The starting design is an 82-residue helical minibinder, modelled against a patch of loops on YfaE, the class I ribonucleotide reductase maintenance protein of an unclassified Pseudoalteromonas. All structures and binding outcomes here are computed predictions, not laboratory measurements.

Target sequence: MINIITSSKQHHSVKSKGTILESLEQGSVIHKSQCRAGICGYCKCKLKSGSVAYVTEPLGFMSSGEILPCISIANGNIEIES

Starting design: GPDGMSKKELVKYIKKILKKIVKEYNKKPKNKKKVDKFLENYAKDLMRRLKKGRSPSEIVAKIIAAFKASLKYDEEFRKILN

Modelled complex:
């Protein structure tokens, strides 16, 4: 399960299927994206709990605690801020 | 070409290319030394993120592509280079 906390403090949960971005899309949670290849950083968001695995090298610019949903897969249950 | 370069030579080569891109983006950066140091660290960091076994030419291409994509879509990234 991917748990999402929005800036307005609303909570959503979606099933993990494919990348985190794909999981959000399949669960009808809108999330920003552009390159979908992990290089532009546009999709980046904070990982509040849990861990992720990358399907390719994440080259987008990120601060500490950030992930790239477009190329990451949830390791079990995670929580992200969208 | 970049094939046959040492790691140190490759960092310098990449940094030279990135400096040209920054000049086209911002001809008068507020802090030239800060930008110069950022570009050096950026090249080193992305070289570490890229898996071993990639050719120097492939490494250069991926880093340049990531830099251009970040510059285009990532406002935080652009602020560092202003």
């Amino acid at each position: 399960m991917i748990n999402i906390i929005t800036s307005s403090k609303q909570h959503h949960s979606v099933k993990s299927k494919g990348t985190i971005l794909e999981s959000l899309e399949q669960g009808s949670v809108i999330h920003k994206s552009q390159c979908r290849a992990g290089i532009c950083g546009y999709c980046k968001c904070k990982l509040k709990s849990g861990s992720v695995a990358y399907v390719t090298e994440p080259l987008g610019f990120m601060s500490s605690g950030e992930i790239l949903p477009c190329i990451s897969i949830a390791n079990g249950n995670i929580e992200i801020e969208s | 070409g970049p094939d046959g370069m040492s790691k140190k030579e490759l960092v310098k080569y990449i940094k030279k290319i990135l400096k040209k891109i920054v000049k086209e983006y911002n001809k008068k950066p507020k802090n030239k030394k800060k930008v110069d140091k950022f570009l050096e660290n950026y090249a080193k960091d992305l070289m570490r993120r890229l898996k071993k076994g990639r050719s120097p030419s492939e490494i250069v291409a991926k880093i340049i592509a990531a830099f251009k994509a970040s510059l285009k879509y990532d406002e935080e990234f652009r602020k560092i280079l202003n």

The binder's Leu46, Leu50 and Ala66 gather around target Leu59, while its Phe38, Phe77 and Ile80 meet target Phe61. From helix 3, Ala69, Ser70 and Tyr73 lie along the target loop bearing Ile39 and Cys40. Binder Arg49 hydrogen bonds to the target backbone, and salt bridges join binder Arg54 to target Glu57, and binder Asp74 and Glu76 to target Lys44. Each variant below carries substitutions in the binder and is compared with the reference, meaning the best design up to that point.

The first variant combines E24D and E75P, and is predicted to bind more tightly than the starting design. Position 24, in helix 1, has no lasting target contact as either acid. Glu75 has none either, but Pro75 rests against target Tyr42, which binder Tyr73 ceases to touch. Proline often suits the beginning of a helix, so it may steady helix 4 while offering a nonpolar surface to the aromatic ring, though its effect cannot be separated from that of E24D. Both substitutions are carried forward.

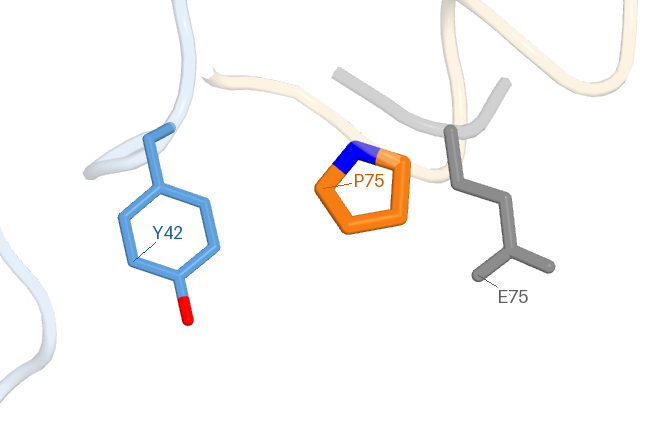
E75P beside target Tyr42, with the old side chain in gray, the new one in orange and the target in blue. These views use one predicted model apiece and draw its polar contacts as dashes; only those that persist from model to model count as bonds in the text.

With K19L and K51P, predicted binding is weaker, and the reference stands. Position 19 does not engage the target before or after. Lys51, in the loop following helix 2, hydrogen bonds through its backbone to target Glu57, whereas Pro51 touches that glutamate without the bond. Proline has no amide hydrogen to donate and restricts the shape of a loop, either of which could explain the loss.

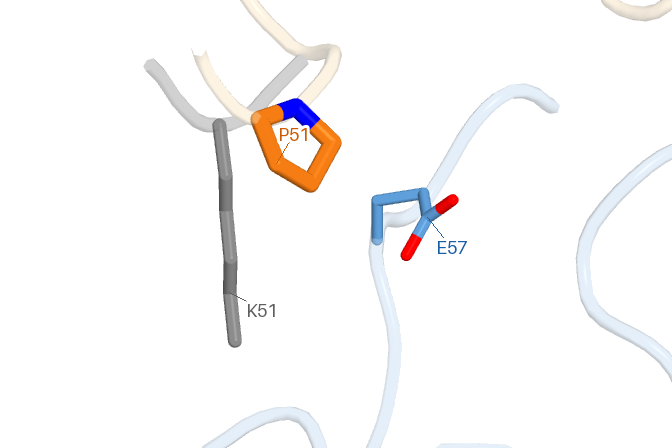
K51P next to target Glu57.

The combination of L50K, S70L, Y73V and I80Y is computed to be strongly unfavorable. No reliable bound arrangement emerges, so only the old contacts can be read. In the reference, Leu50 and Ile80 cover target Leu59 and Phe61, Ser70 hydrogen bonds to the backbone of target Ile39 and Cys40, and Tyr73 leans on target Gln34 and Cys40. Adding charge at a nonpolar contact, removing a bonding hydroxyl and resizing other side chains probably disturbs too much at once.

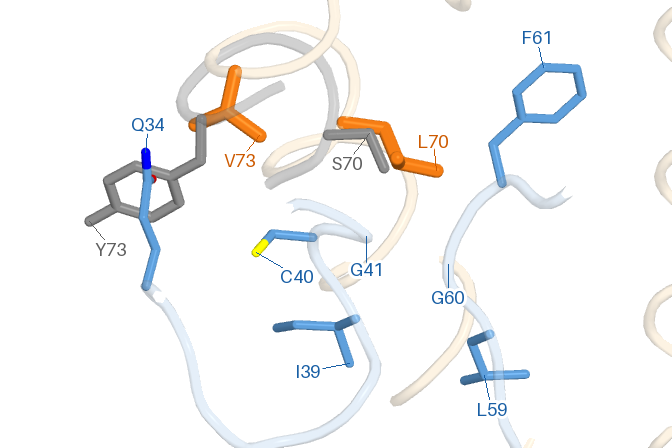
S70L and Y73V among target residues including Gln34, Ile39, Cys40 and Phe61.

A variant carrying A43V, L50I, L71I and F77V is predicted to bind more tightly. Positions 43 and 71 stay off the target, while Ile50 keeps the contact with target Leu59 and the smaller Val77 keeps that with target Phe61. The binder's own Tyr42 and Glu76 now also press against Phe61, although Ser70 gives up its hydrogen bonds to the target backbone. Trimming the ring at position 77 may let its neighbors close around Phe61, but no single substitution can be credited. All four enter the new reference.

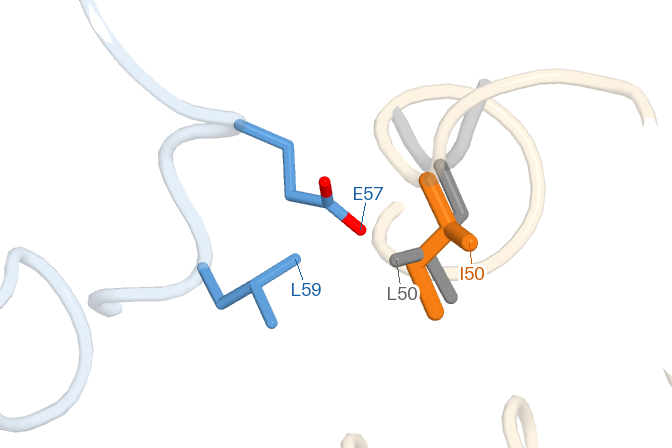
L50I with target Glu57 and Leu59.

Together, L46F, R54Q, D74T and E76D are computed to be highly unfavorable. Phe46 still meets target Leu59, but Gln54 and Thr74 make hydrogen bonds to target Glu57 and Lys44 where there were salt bridges. The shorter Asp76 leaves Lys44 and only grazes target Ser63. Binder Ala69, Pro75 and Ile80 also lose packing, while Arg49 and Ser70 gain some. A plausible reading is that neutral hydrogen bonds are a poor replacement for charge pairing here.

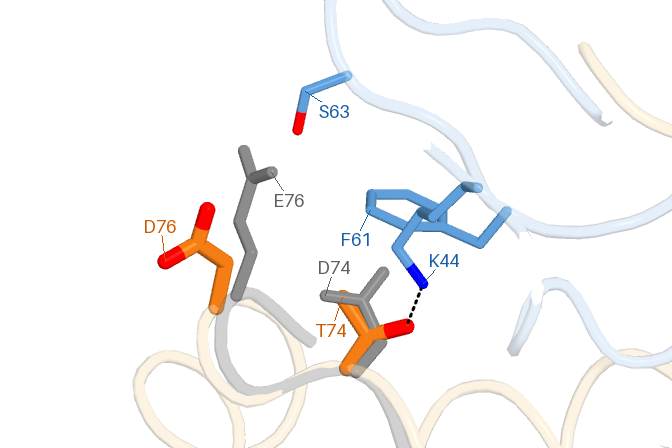
D74T and E76D near target Lys44, Phe61 and Ser63, with the old binder laid onto the new pose.

Introducing A66W and V77M gives a design predicted to bind much more weakly. The complex can no longer be placed with confidence. In the reference, Ala66 on helix 3 just brushes target Ile39 and Leu59, and Val77 sits against target Phe61. A light contact need not mean spare room: tryptophan may be too large to fit between the target loops, and the longer methionine may also upset the packing around Phe61.

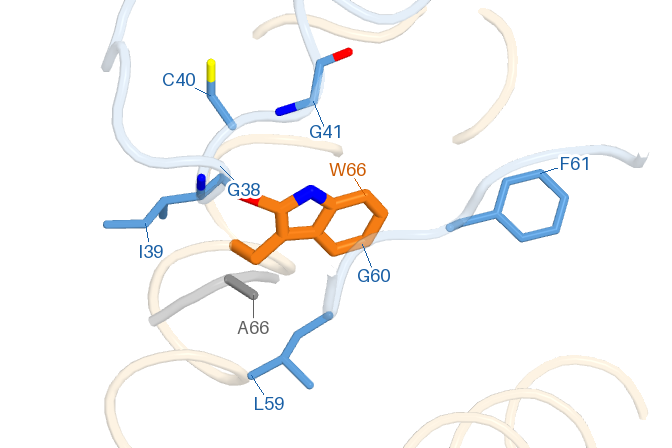
A66W with target residues Gly38 to Gly41 and Leu59 to Phe61.

For S70L with Y73F, the computed effect is very unfavorable. This variant also lacks a dependable pose. Ser70 in the reference lies at the edge of contact with target Ile39, Cys40 and Phe61, and Tyr73 rests on target Gln34 and Cys40. Since the serine's hydrogen bonds to the target are already gone, crowding by leucine is a likelier explanation. That fits both variants containing S70L, but both also remove the hydroxyl of Tyr73.

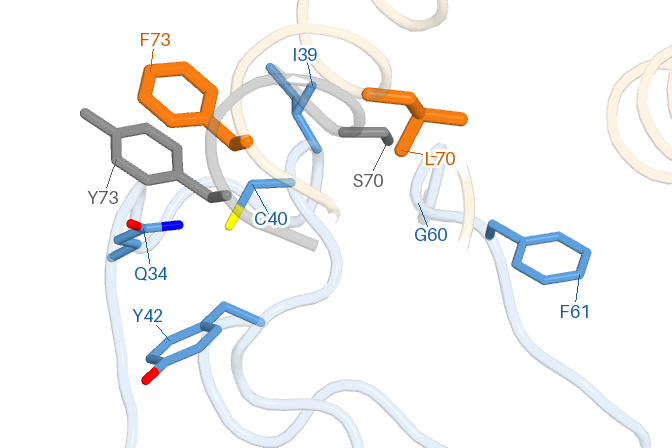
S70L and Y73F facing target residues including Gln34, Ile39, Cys40 and Phe61.

The variant with K28H, I50M, R54Y and K68R is predicted to bind more weakly. Positions 28 and 68 have no persistent target contact. Met50 only skims target Glu57 and Leu59, where isoleucine sat firmly on the leucine. Tyr54 lies against Glu57 and hydrogen bonds to it, but cannot supply arginine's positive charge. Looser packing and the missing salt bridge are the probable costs.

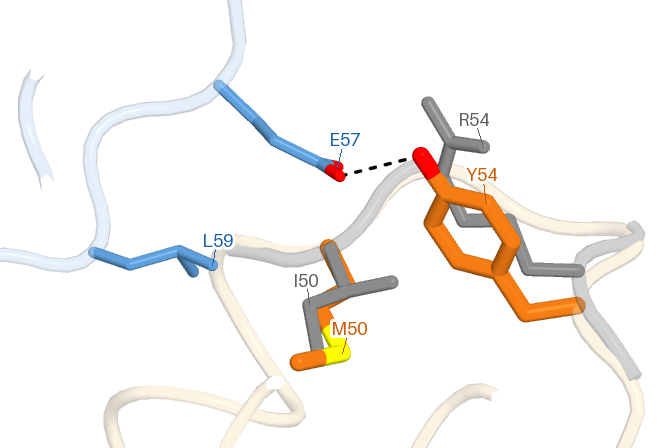
I50M and R54Y beside target Glu57 and Leu59.

Pairing I50Y with D74V is computed to be strongly unfavorable. Tyr50 reaches both Glu57 and Leu59 of the target, and Val74 trades the salt bridge with target Lys44 for contact with target Gly41 and Phe61. Elsewhere, binder Arg49 loses its hydrogen bond to target Gly60, and binder Ala69 and Pro75 part from target Ile39 and Tyr42. The added nonpolar contact apparently does not repay what is displaced.

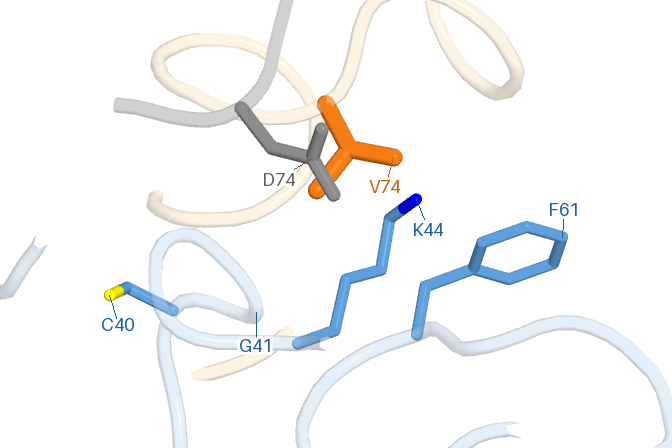
D74V among target Cys40, Gly41, Lys44 and Phe61.

Much weaker binding is predicted for Y42V with K62L. On helix 2, binder Tyr42 touches target Phe61, but valine in its place makes no stable contact, and binder Glu76 and Ile80 come away from that ring too. Leu62, on helix 3, settles on target Leu59, which lysine only grazed. This suggests that the cluster around Phe61 is worth more than extra cover for Leu59.

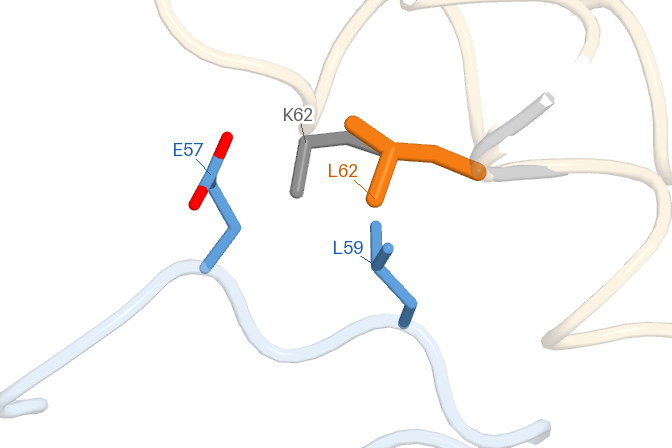
K62L near target Glu57 and Leu59.

F38M and D74N are together computed to be very unfavorable. Met38, in helix 2, retains the contact with target Phe61. Asn74 resembles aspartate in shape but is neutral, and it bonds to the backbone of target Cys40 instead of pairing with target Lys44. Binder Tyr42, Arg49 and Ala66 pick up contacts, yet Glu76 and Ile80 lose theirs with Phe61. As with threonine and valine at position 74, the missing charge is a likely contributor.

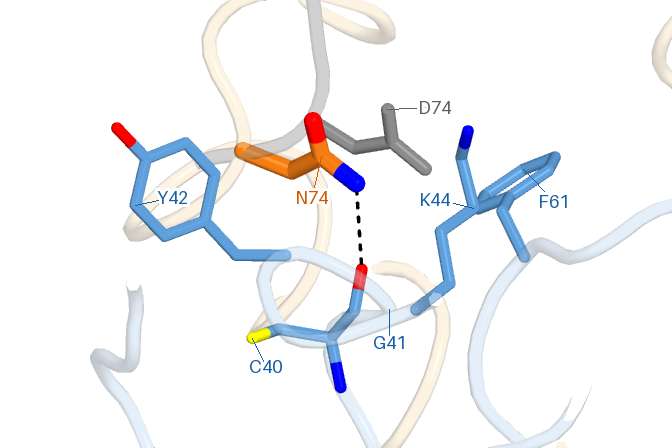
D74N with target Cys40, Gly41, Tyr42, Lys44 and Phe61.

A design bearing R49E, K62E, E76T and V77A is predicted to bind far more weakly. Its placement on the target is uncertain. In the reference, Arg49 donates hydrogen bonds to the backbone of target Pro58 and Gly60, which a glutamate side chain cannot do. Lys62 lies near target Glu57, so an acid there may be repelled. The other substitutions remove the charge that pairs with target Lys44 and shrink a side chain touching target Phe61, leaving several possible causes.

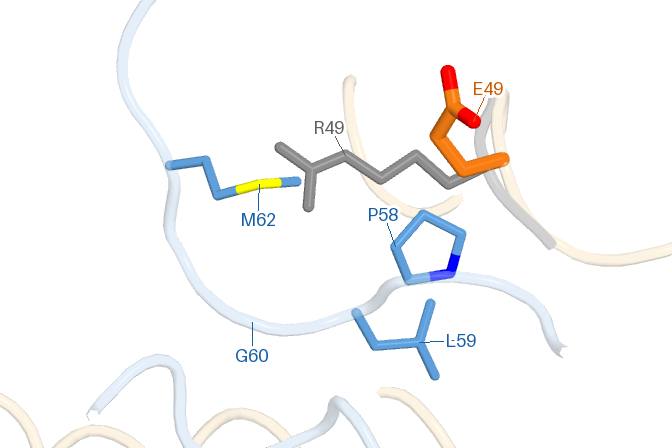
R49E near target Pro58, Leu59, Gly60 and Met62, with the variant laid onto the reference pose.

With I50E and R54M, the computed result is highly unfavorable. Here too, no trustworthy complex is obtained. Glutamate puts a charge where Ile50 covered target Leu59, and methionine cannot form the salt bridge with target Glu57. The binder loop thus becomes more negative opposite an acidic and nonpolar stretch of target, which is probably a poor match.

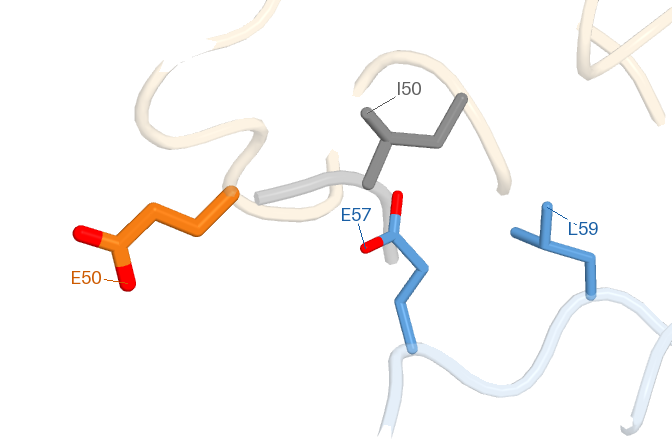
I50E by target Glu57 and Leu59, with the variant superimposed on the reference pose.

A65L and A69Y leave predicted binding about the same. Leu65 makes fuller contact with target Ile39 than alanine did, and Tyr69 keeps target Ile39 and Cys40 while extending to Cys35. This part of helix 3 seems to have room for larger side chains, although the contacts do not explain why the extra packing brings no gain. The pair is not carried forward.

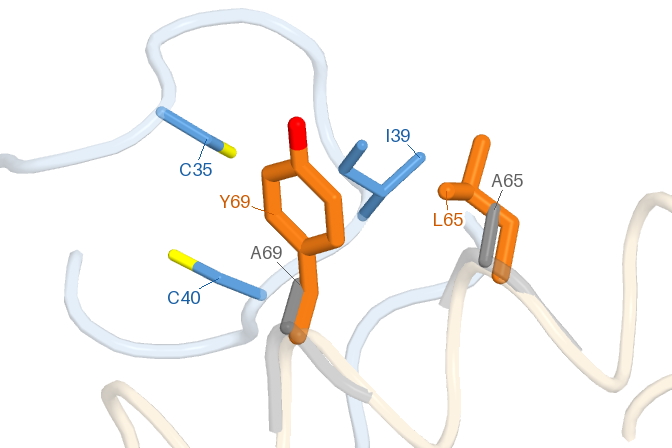
A69Y and A65L alongside target Cys35, Ile39 and Cys40.

The variant combining Y42V and I50V is predicted to bind much more weakly. Val42 again fails to reach target Phe61, and binder Glu76 again loses touch with that ring. Val50, one carbon smaller than isoleucine, has only glancing contact with target Glu57 and Leu59, though binder Ala66 now packs against target Ile39 and Leu59. The shared outcome of both Y42V variants points to a role for the binder's tyrosine, without isolating it.

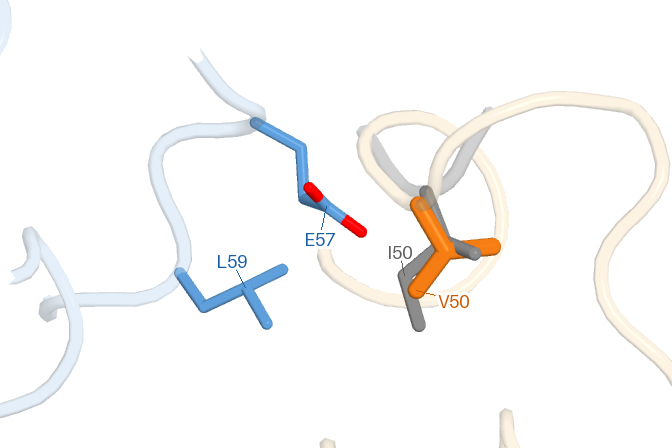
I50V opposite target Glu57 and Leu59.

The set K23L, I50M, R54Y and K68R is computed to be unfavorable. Positions 23 and 68 remain out of steady contact, Met50 sits loosely by target Leu59, and Tyr54 replaces the salt bridge to target Glu57 with a hydrogen bond and packing. The earlier variant with K28H in place of K23L behaves alike, so the shared substitutions are probably responsible.

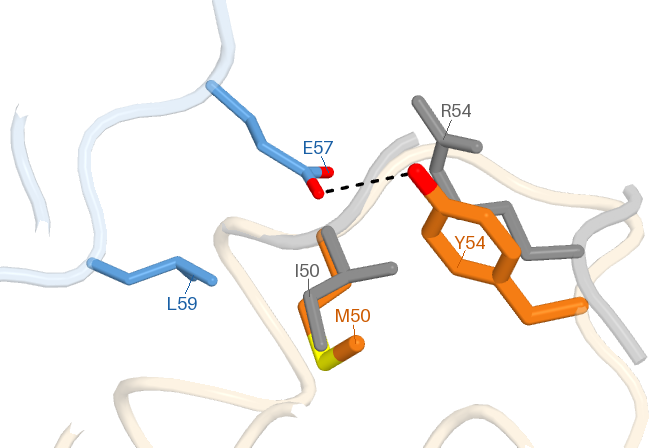
I50M and R54Y shown with target Glu57 and Leu59.

Far weaker binding is predicted when L46F, K51Q, Y73R and E76D are combined. Phe46 stays on target Leu59, and Gln51, like lysine, hardly meets target Glu57. Arg73 keeps target Gln34 and Cys40 and adds a hydrogen bond to the glutamine. Asp76 preserves the salt bridge with target Lys44 and is no longer close to the like charge of target Glu66, but it does not touch target Phe61. These modest differences do not readily explain so large a drop, although L46F and E76D also occur together in an earlier, highly unfavorable variant.

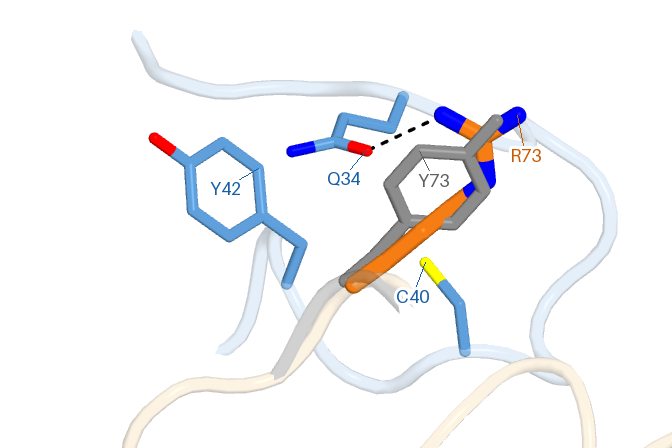
Y73R with target Gln34, Cys40 and Tyr42.

The best design overall is therefore the reference carrying E24D, A43V, L50I, L71I, E75P and F77V. It is predicted to bind far more tightly than the starting design, and its interface is modelled with confidence.

Final design: GPDGMSKKELVKYIKKILKKIVKDYNKKPKNKKKVDKFLENYVKDLMRRIKKGRSPSEIVAKIIAAFKASIKYDPEVRKILN

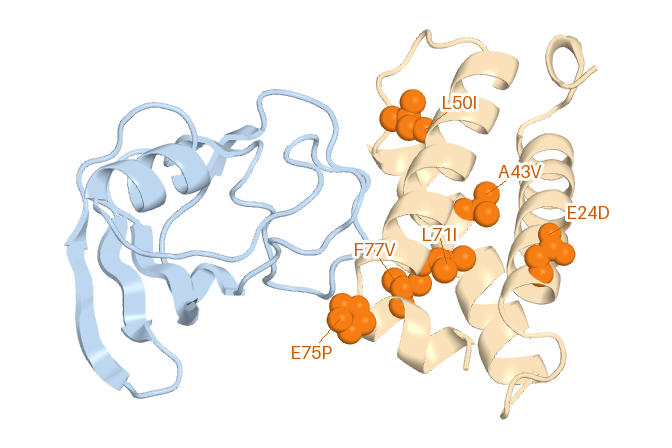
The whole final complex, with the target in pale blue, the binder in pale orange and the side chains that differ from the start as orange spheres.

The predictions favor a binder that encloses the target's nonpolar loop residues and matches the charges beside them. Because every variant changes several positions, the preference at any one is an inference. Target Phe61 is best served by a cluster of binder side chains: aromatic Phe38 and Tyr42, aliphatic Val77 and Ile80, and Glu76. Target Leu59 is suited by branched, medium-sized residues, leucine at binder position 46 and isoleucine or leucine at 50. Binder Ala69 and Tyr73 cover target Gln34, Ile39 and Cys40, and Pro75 meets target Tyr42.

Around this core, the predictions favor arginine at binder position 49 to bond with the target backbone, arginine at 54 to pair with target Glu57, and aspartate at 74 with glutamate at 76 to pair with target Lys44. Larger residues at binder positions 65 and 69 are tolerated without computed benefit. The changes to avoid in the binder are neutralizing or reversing these charges, shortening Tyr42, adding bulk at 66 or 70, placing a charge at 50 and putting proline at 51, even where new contacts appear in exchange.